The target is CheD, a probable chemoreceptor glutamine deamidase from bacteria. Its binding site is made up largely of loops, with further residues contributed by helices and strands.

Target sequence: MAQLICGVGDIVISNRPEDSIKTFALGSCVAVIFYAPELKIAGMAHVALPDSTVNVRKAEQKPGYFADTAISHLIRKLKGMGIKKNGQIWIKLAGGANMLDRNGQFSIGKRNVLAIRKHLWRFKLGAIAEDVGFNYSRTVSVCVNNGKIVITSPGRSPKVL

The starting design is a helical minibinder of 63 residues: ELSIEELLKKYGNYEEAYLAMYYYFAEKGDLEAFRELFEKAIEKEDDPEKKAFMKQFLKEFLD

In silico complex, binder last:
């Protein structure tokens, strides 16, 4: 039984039913979660920043850091594992909180969510559920066996997404 | 607009704060200003583990 950790900028994919994929304390970062129920493949990208043009070298090294490169990379990996049609997967989002400024001067969380939606749309995909925004952190896990996503936050009841 | 010192004091935990500030300066085309502010914050940091992380962050994103 393995709990795979998806750290900032990581992309983690598993087809082992005993695995779970977990990321911790998302603030403005967004977990992009893919699941293919027929093949029992789960994937997670921990996206930190909206646009790779600010650092092309970092995007090449770790494409999960940026919304644009994270989405394209995750989709390519899933296709390499046997996903042939968009209807074989669902996508859910969690995170994108606005924890760093009250006046929205940085708005990185909102910008990450918008960028992720934009790049999913370019692949003719969209999230079927989201738990994004607000002002609290989120810890997120997905079970590979059944795609169950659990979100926990300090002072809040656990939520299944 | 928050300074990097204010972000580091307020949010304490830390990679997301560093990334937010980094992105703010990167979009403005002024990573030299980010480096100068972040290096000053590194010098003031007393926690050796946090200080080491800050140095590695600077190296990974600017060097």
């Amino acid at each position: 039984m393995a709990q795979l950790i998806c750290g900032v900028g990581d992309i983690v994919i598993s087809n082992r039913p005993e695995d779970s994929i977990k990321t911790f304390a998302l603030g403005s970062c967004v977990a992009v979660i893919f699941y293919a129920p027929e093949l029992k493949i789960a994937g997670m990208a921990h996206v930190a920043l909206p646009d790779s043009t600010v650092n092309v070298r970092k995007a090449e090294q770790k494409p999960g850091y940026f919304a644009d490169t994270a989405i394209s990379h995750l989709i390519r990996k899933l296709k390499g594992m046997g996903i042939k049609k968009n209807g074989q997967i669902w996508i859910k989002l969690a995170g994108g909180a606005n924890m760093l400024d009250r006046n929205g001067q940085f708005s990185i969380g909102k910008r990450n969510v918008l960028a992720i939606r934009k790049h999913l749309w370019r692949f003719k995909l969209g999230a079927i559920a989201e738990d994004v925004g607000f002002n609290y952190s989120r810890t997120v896990s997905v079970c590979v066996n059944n795609g169950k996503i659990v979100i926990t936050s300090p002072g809040r009841s656990p939520k299944v997404l | 607009e928050l300074s990097i010192e204010e972000l580091l004091k307020k949010y304490g935990n830390y990679e997301e704060a560093y990334l937010a500030m980094y992105y703010y300066f990167a979009e403005k085309g002024d990573l030299e200003a980010f480096r100068e502010l972040f290096e000053k914050a590194i010098e003031k940091e007393d926690d050796p583990e946090k200080k080491a992380f800050m140095k590695q962050f600077l190296k990974e994103f600017l060097d």

Each variant makes one change to the binder and is compared with the running best, initially the starting design. All structures and shifts in binding here are computed, not measured.

How does I4T alter binding to the target? It boosts predicted binding. Near the start of the binder's first helix, neither isoleucine nor threonine holds a lasting contact with the target in this comparison. Elsewhere, binder Y24 gains contact with target Q105, while binder Y11 loses its hydrogen bond to the backbone of target L100. These shifts do not clearly explain the gain. I4T is carried forward.

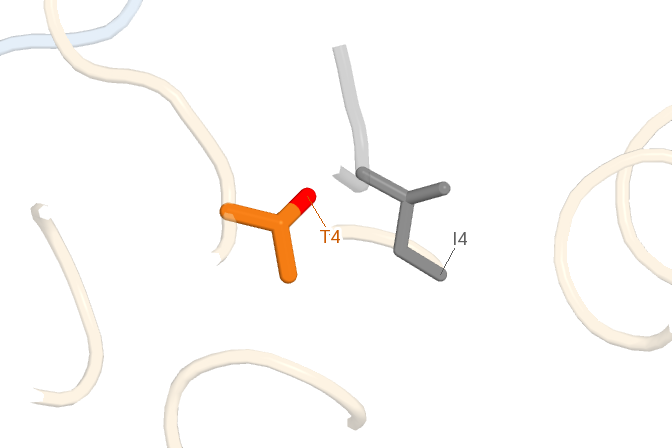
I4T is shown with the old binder laid onto the new pose, the old side chain gray and the new one orange; target residues, otherwise blue, are too distant to appear. The close-ups each come from a single predicted structure, whose polar contacts are dashed; some don't hold up in repeat predictions, and the text doesn't count them.

Gain, loss or no change from F61W? A large predicted gain. In the binder's third helix, phenylalanine rests against target K58 and Y65, and its backbone hydrogen-bonds to target N55. Tryptophan keeps the first two contacts, trades the bond for packing against N55, and also reaches target L49 and F66. Its larger ring probably fills this mostly hydrophobic patch more completely. Binder M21 also comes to touch target F106. F61W joins the running best.

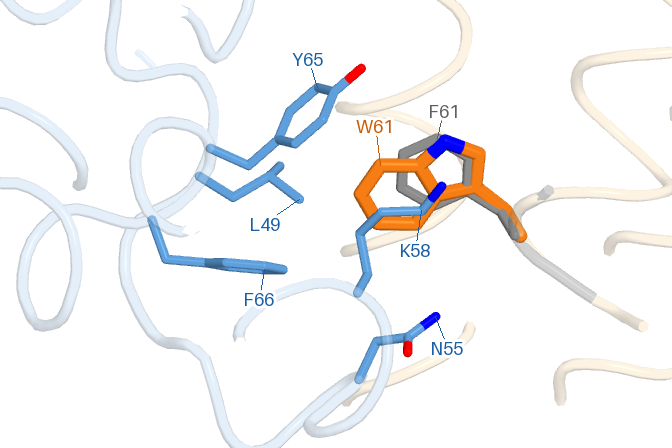
F61W is shown with target L49, N55, K58, Y65 and F66.

Would dropping Y24F from the panel mean missing a better binder? No, it is predicted to bind about the same. Either ring lies against target Q105 and F106, which suggests that the tyrosine hydroxyl adds little at this first-helix position. The binder keeps Y24.

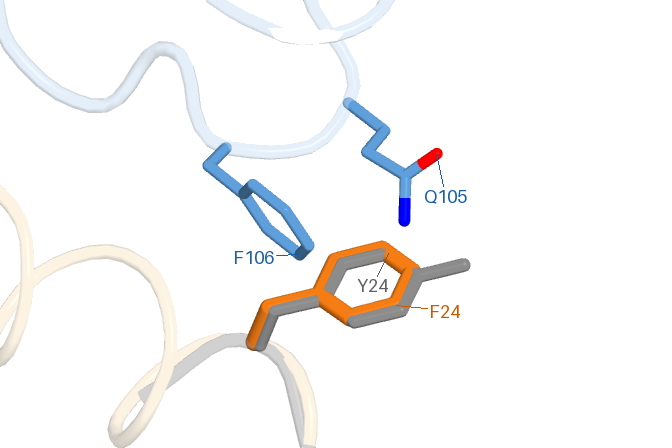
Y24F is shown beside target Q105 and F106.

Does E16Q affect how well the binder holds onto the target? No, the modelled hold is essentially unaffected. From the first helix, glutamate hydrogen-bonds to the backbone of target loop residues G27 and S28. Glutamine, whose amide can both donate and accept, extends that bonding to target A25 and C29. Binder E5 and K9 also pick up contacts with target I5 and F24, respectively. The added contacts bring no evident benefit, and E16 stays.

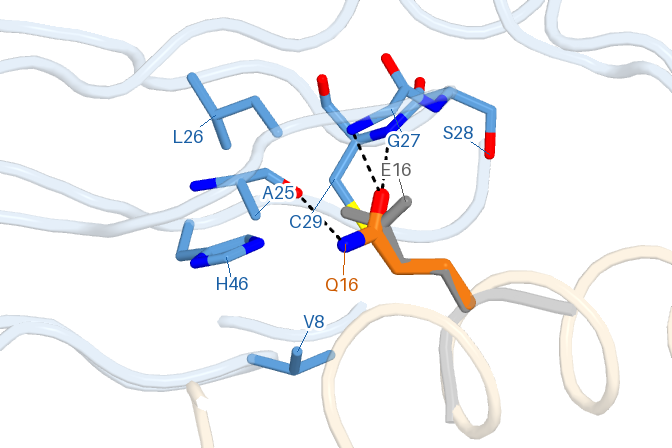
E16Q is shown with target V8, H46 and the loop from A25 to C29.

Would the N13L variant bind better or worse than the running best? Better, by prediction. Asparagine, in the first helix, only grazes target A25 and G27, whereas leucine settles against target A25 and S137. A nonpolar side chain plausibly covers these small loop residues better than an amide that prefers water. Binder E5, L8 and K9 also gain contacts with target I5, T23 and F24, respectively. N13L is carried forward with I4T and F61W.

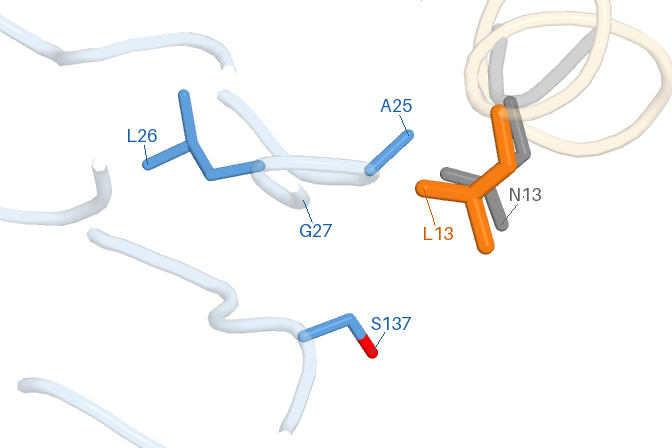
N13L is shown with target A25, L26, G27 and S137.

Does T4S shift the binder's affinity for the target? No, computed affinity seems steady. In the running best, binder T4 now touches target I5. Serine keeps the hydroxyl but lacks the methyl group and loses that contact, so the contact appears dispensable. T4 remains.

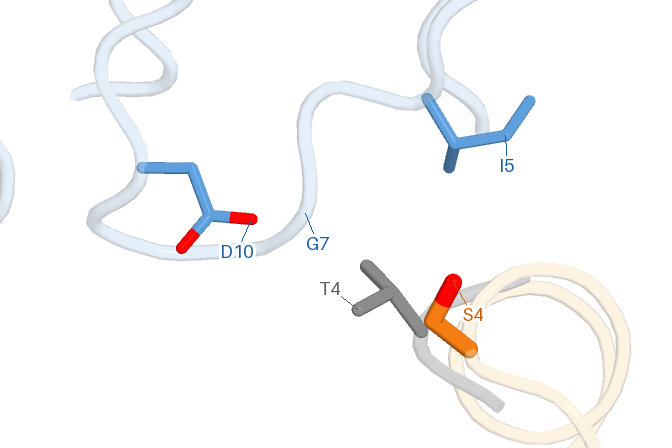
T4S is shown near target I5, G7 and D10.

Briefly, what does A20H do to binding? It erodes predicted binding. Alanine, in the first helix, sits against target I108. Histidine retains that contact and adds packing and a hydrogen bond with target S28, while binder T4 loses touch with target I5. The bulky, polar ring may cost more to accommodate than its new bond returns. The binder keeps A20.

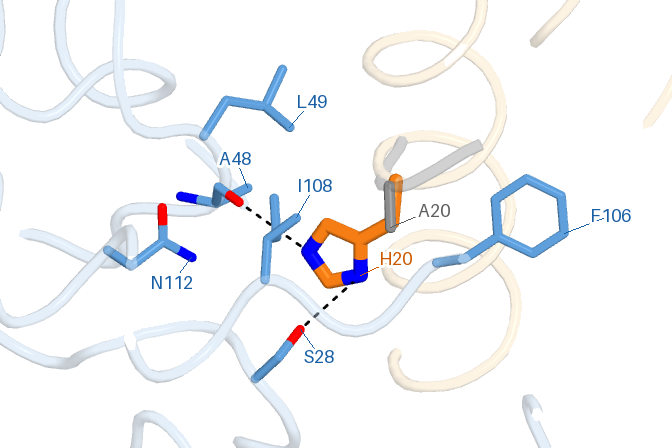
A20H is shown among target S28, A48, L49, F106, I108 and N112.

Is E15I a gain, a loss or neither? Neither, in the prediction. This first-helix glutamate leans on target V8 and hydrogen-bonds to target Y65. Isoleucine preserves only the V8 contact, and binder L8 parts from target T23. Either the hydrogen bond is worth little or nonpolar packing makes up for it. E15 stays.

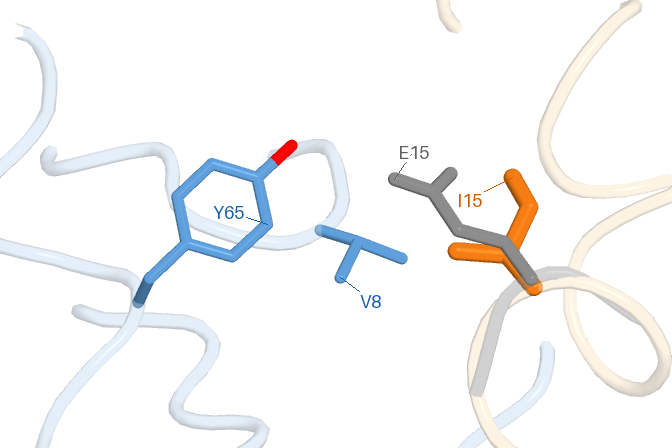
E15I is shown with target V8 and Y65.

If E60R were left off the panel, would a better binder be overlooked? No, its expected binding is about the same. In the third helix, binder E60 hydrogen-bonds through its backbone to target R57, and arginine does so to target K58 instead. Bonding through the main chain may be why the charge reversal is tolerated. Binder E15 also loses its bond to target Y65, again without apparent cost. E60 is retained.

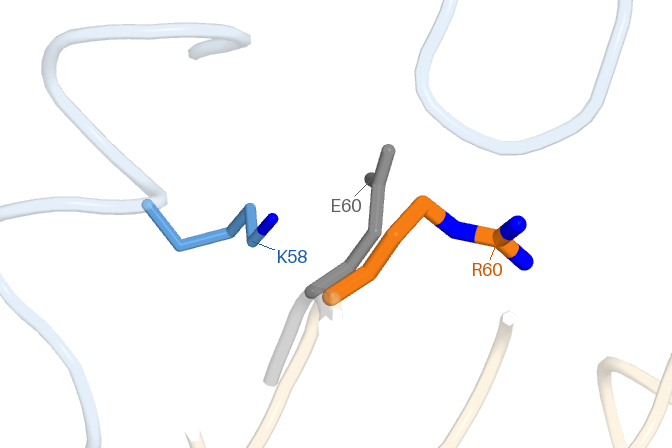
E60R is shown beside target K58.

Does E49A alter the binder's hold on the target? No, the predicted hold is much as before. Neither glutamate nor alanine at this third-helix position makes a persistent contact with the target, consistent with a neutral result. The running best is unchanged.

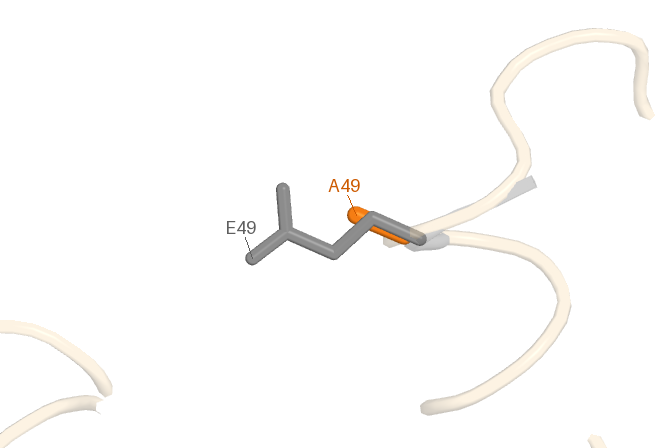
E49A is shown with no target residue near enough to draw.

Does the E60D variant bind better or worse than the running best? Neither; it is modelled to bind about equally well. Aspartate keeps the charge on a shorter side chain, and the hydrogen bond from the binder's backbone moves from target R57 to K58. Together with E60R, this suggests that neither length nor charge matters much here. E60 stays.

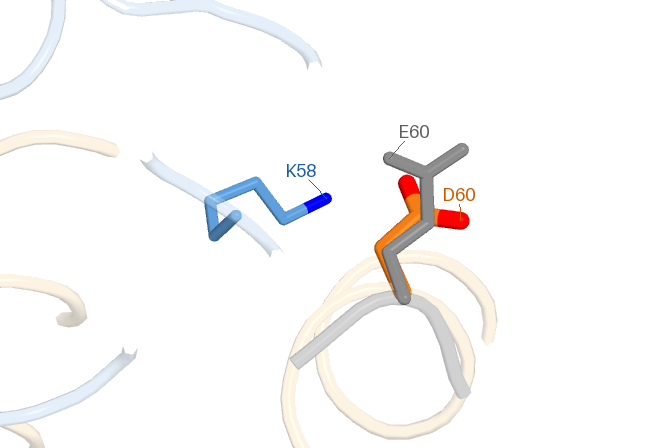
E60D is shown next to target K58.

Does T4I move the binder's affinity for the target? Yes, predicted affinity seems to decrease. Restoring isoleucine removes this position's contact with target I5, and binder L8 loses target T23. Yet serine also gives up the I5 contact, without penalty. A reading that fits all three residues is that this end of the helix prefers a small, polar side chain to a larger hydrophobic one. T4 is kept.

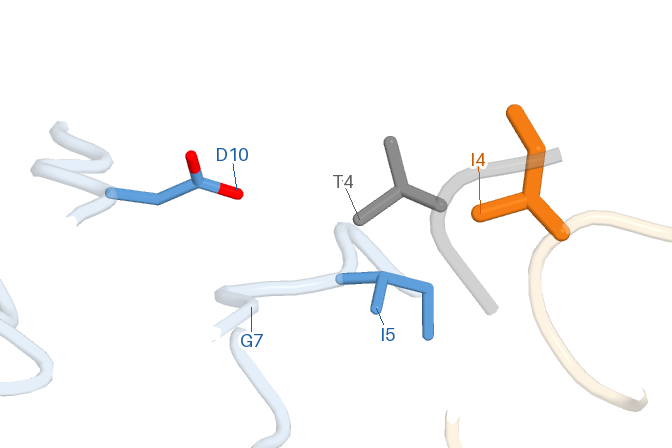
T4I is shown near target I5, G7 and D10.

In short, how does E5D affect binding? It weakens computed binding. Glutamate, early in the first helix, lies against both target I5 and F24, but aspartate reaches only I5. Binder T4 also loses target I5, and binder L8 loses target T23 and F24. Since the charge is the same, the extra methylene of glutamate probably matters, helping to seat this stretch of helix. E5 remains.

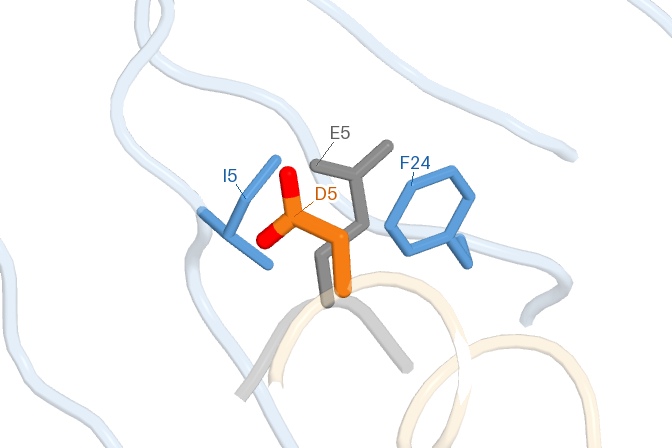
E5D is shown with target I5 and F24.

Gain, loss or no change from E27I? No appreciable change is predicted. The first-helix glutamate forms a salt bridge with target R111, which isoleucine exchanges for nonpolar contact with target F106. The backbone of binder W61 gains a hydrogen bond to target N55, while binder Y23 loses one to the backbone of target D51. These trades may roughly cancel, and E27 stays.

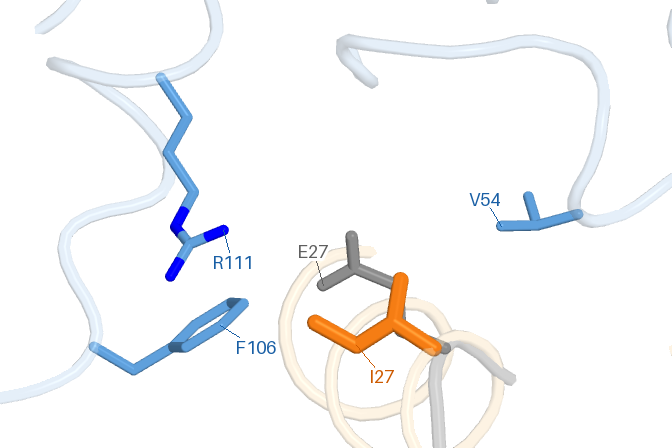
E27I is shown with target V54, F106 and R111.

Would setting M21F aside mean passing over a better binder? No, predicted binding is about level. Methionine and phenylalanine both meet target F106 from the first helix, so an aromatic ring seems to offer no advantage over a flexible hydrophobic chain. Binder T4 and E5 lose target I5, and binder L8 loses target G7, with no clear net effect. M21 is retained.

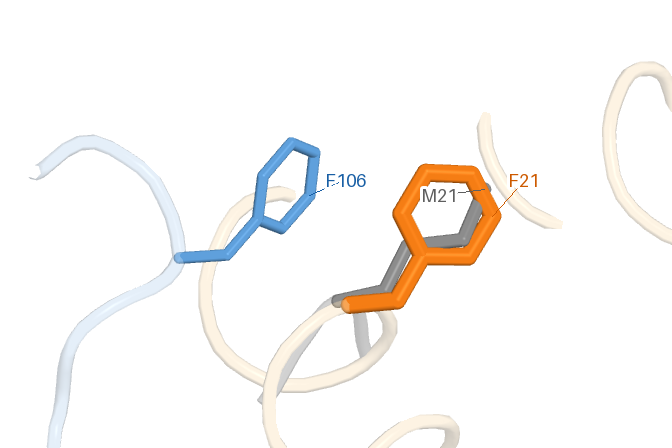
M21F is shown beside target F106.

Does E27K make a difference to how firmly the binder holds on? No, the computed hold is about the same. Lysine replaces the salt bridge to target R111 with one to target D51 and touches target V54. Binder Y22 gains packing and a hydrogen bond with V54 too, and binder Y23 moves its bond from the backbone of target D51 to its side chain. With both charges nearby, the target can apparently partner either sign. The binder keeps E27.

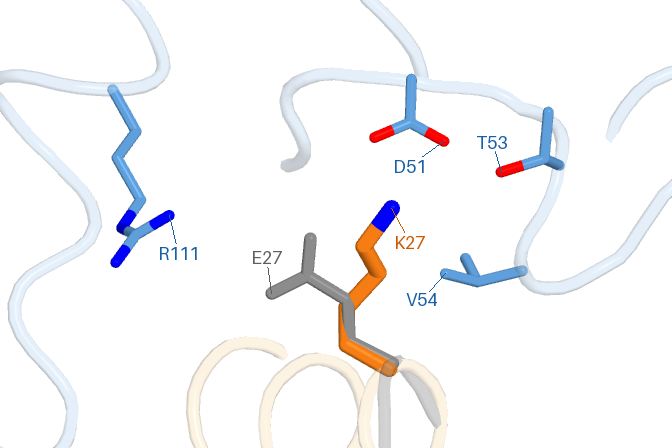
E27K is shown with target D51, T53, V54 and R111.

Would the L13E variant bind better or worse than the running best? Worse, according to the prediction. Leucine spans target A25 and S137, while glutamate touches only A25. Binder T4 and E5 lose target I5, and binder L8 shifts from target G7 to I5. Leucine has now outperformed both an amide and an acid, suggesting that this spot favors nonpolar packing. L13 stays.

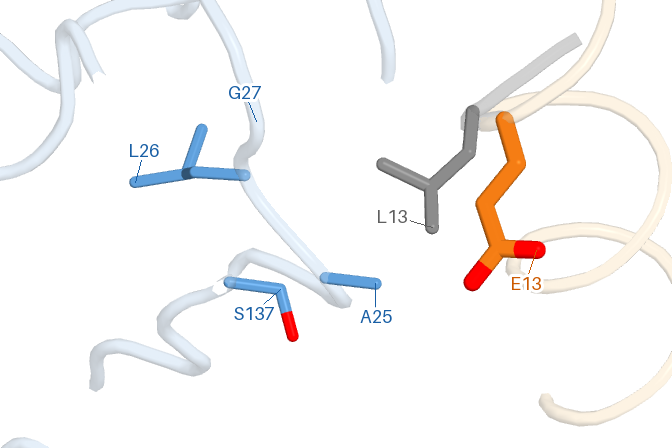
L13E is shown with target A25, L26, G27 and S137.

The best design overall carries I4T, N13L and F61W, has a confidently modelled interface, and is predicted to bind far better than the start: ELSTEELLKKYGLYEEAYLAMYYYFAEKGDLEAFRELFEKAIEKEDDPEKKAFMKQFLKEWLD

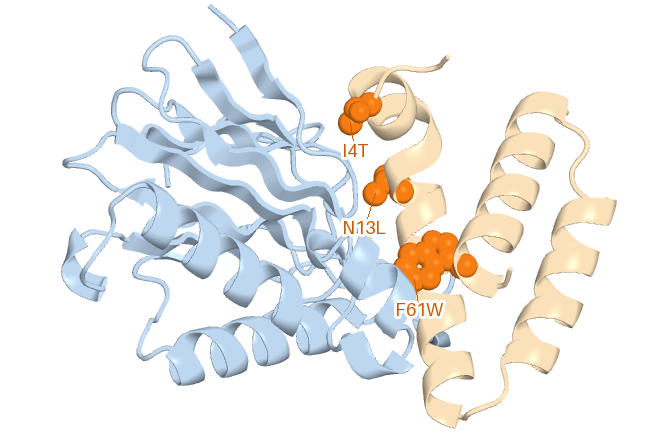
The final complex is shown with the target pale blue, the binder pale orange, and the side chains changed by I4T, N13L and F61W as orange spheres.

Against CheD, the predictions favor a binder that lays its first helix across the site and adds a large aromatic anchor from its third. Tryptophan at binder position 61, against target L49, K58, Y65 and F66, gives the largest predicted gain. The predictions also favor nonpolar leucine at binder position 13, over target A25 and S137, and a small polar residue, threonine or serine, at position 4. Binder position 5 does better with the reach of glutamate, and position 20 with compact alanine against target I108.

In the rest of the modelled interface, binder E16 hydrogen-bonds to the backbone of target G27 to C29, and glutamine serves about as well. Binder M21, Y24 and F25 gather hydrophobic side chains around target F106. Binder L19 and Y23 cover target L49, though no variant tests them. Binder positions 15, 27, 49 and 60 tolerate the changes tried, including loss or reversal of charge.

The changes to avoid in the binder are isoleucine at 4, aspartate at 5, asparagine or glutamate at 13, and histidine at 20. Extra hydrogen bonds alone are no reason to expect tighter binding; the predictions seem to reward a side chain whose size and polarity suit its surroundings.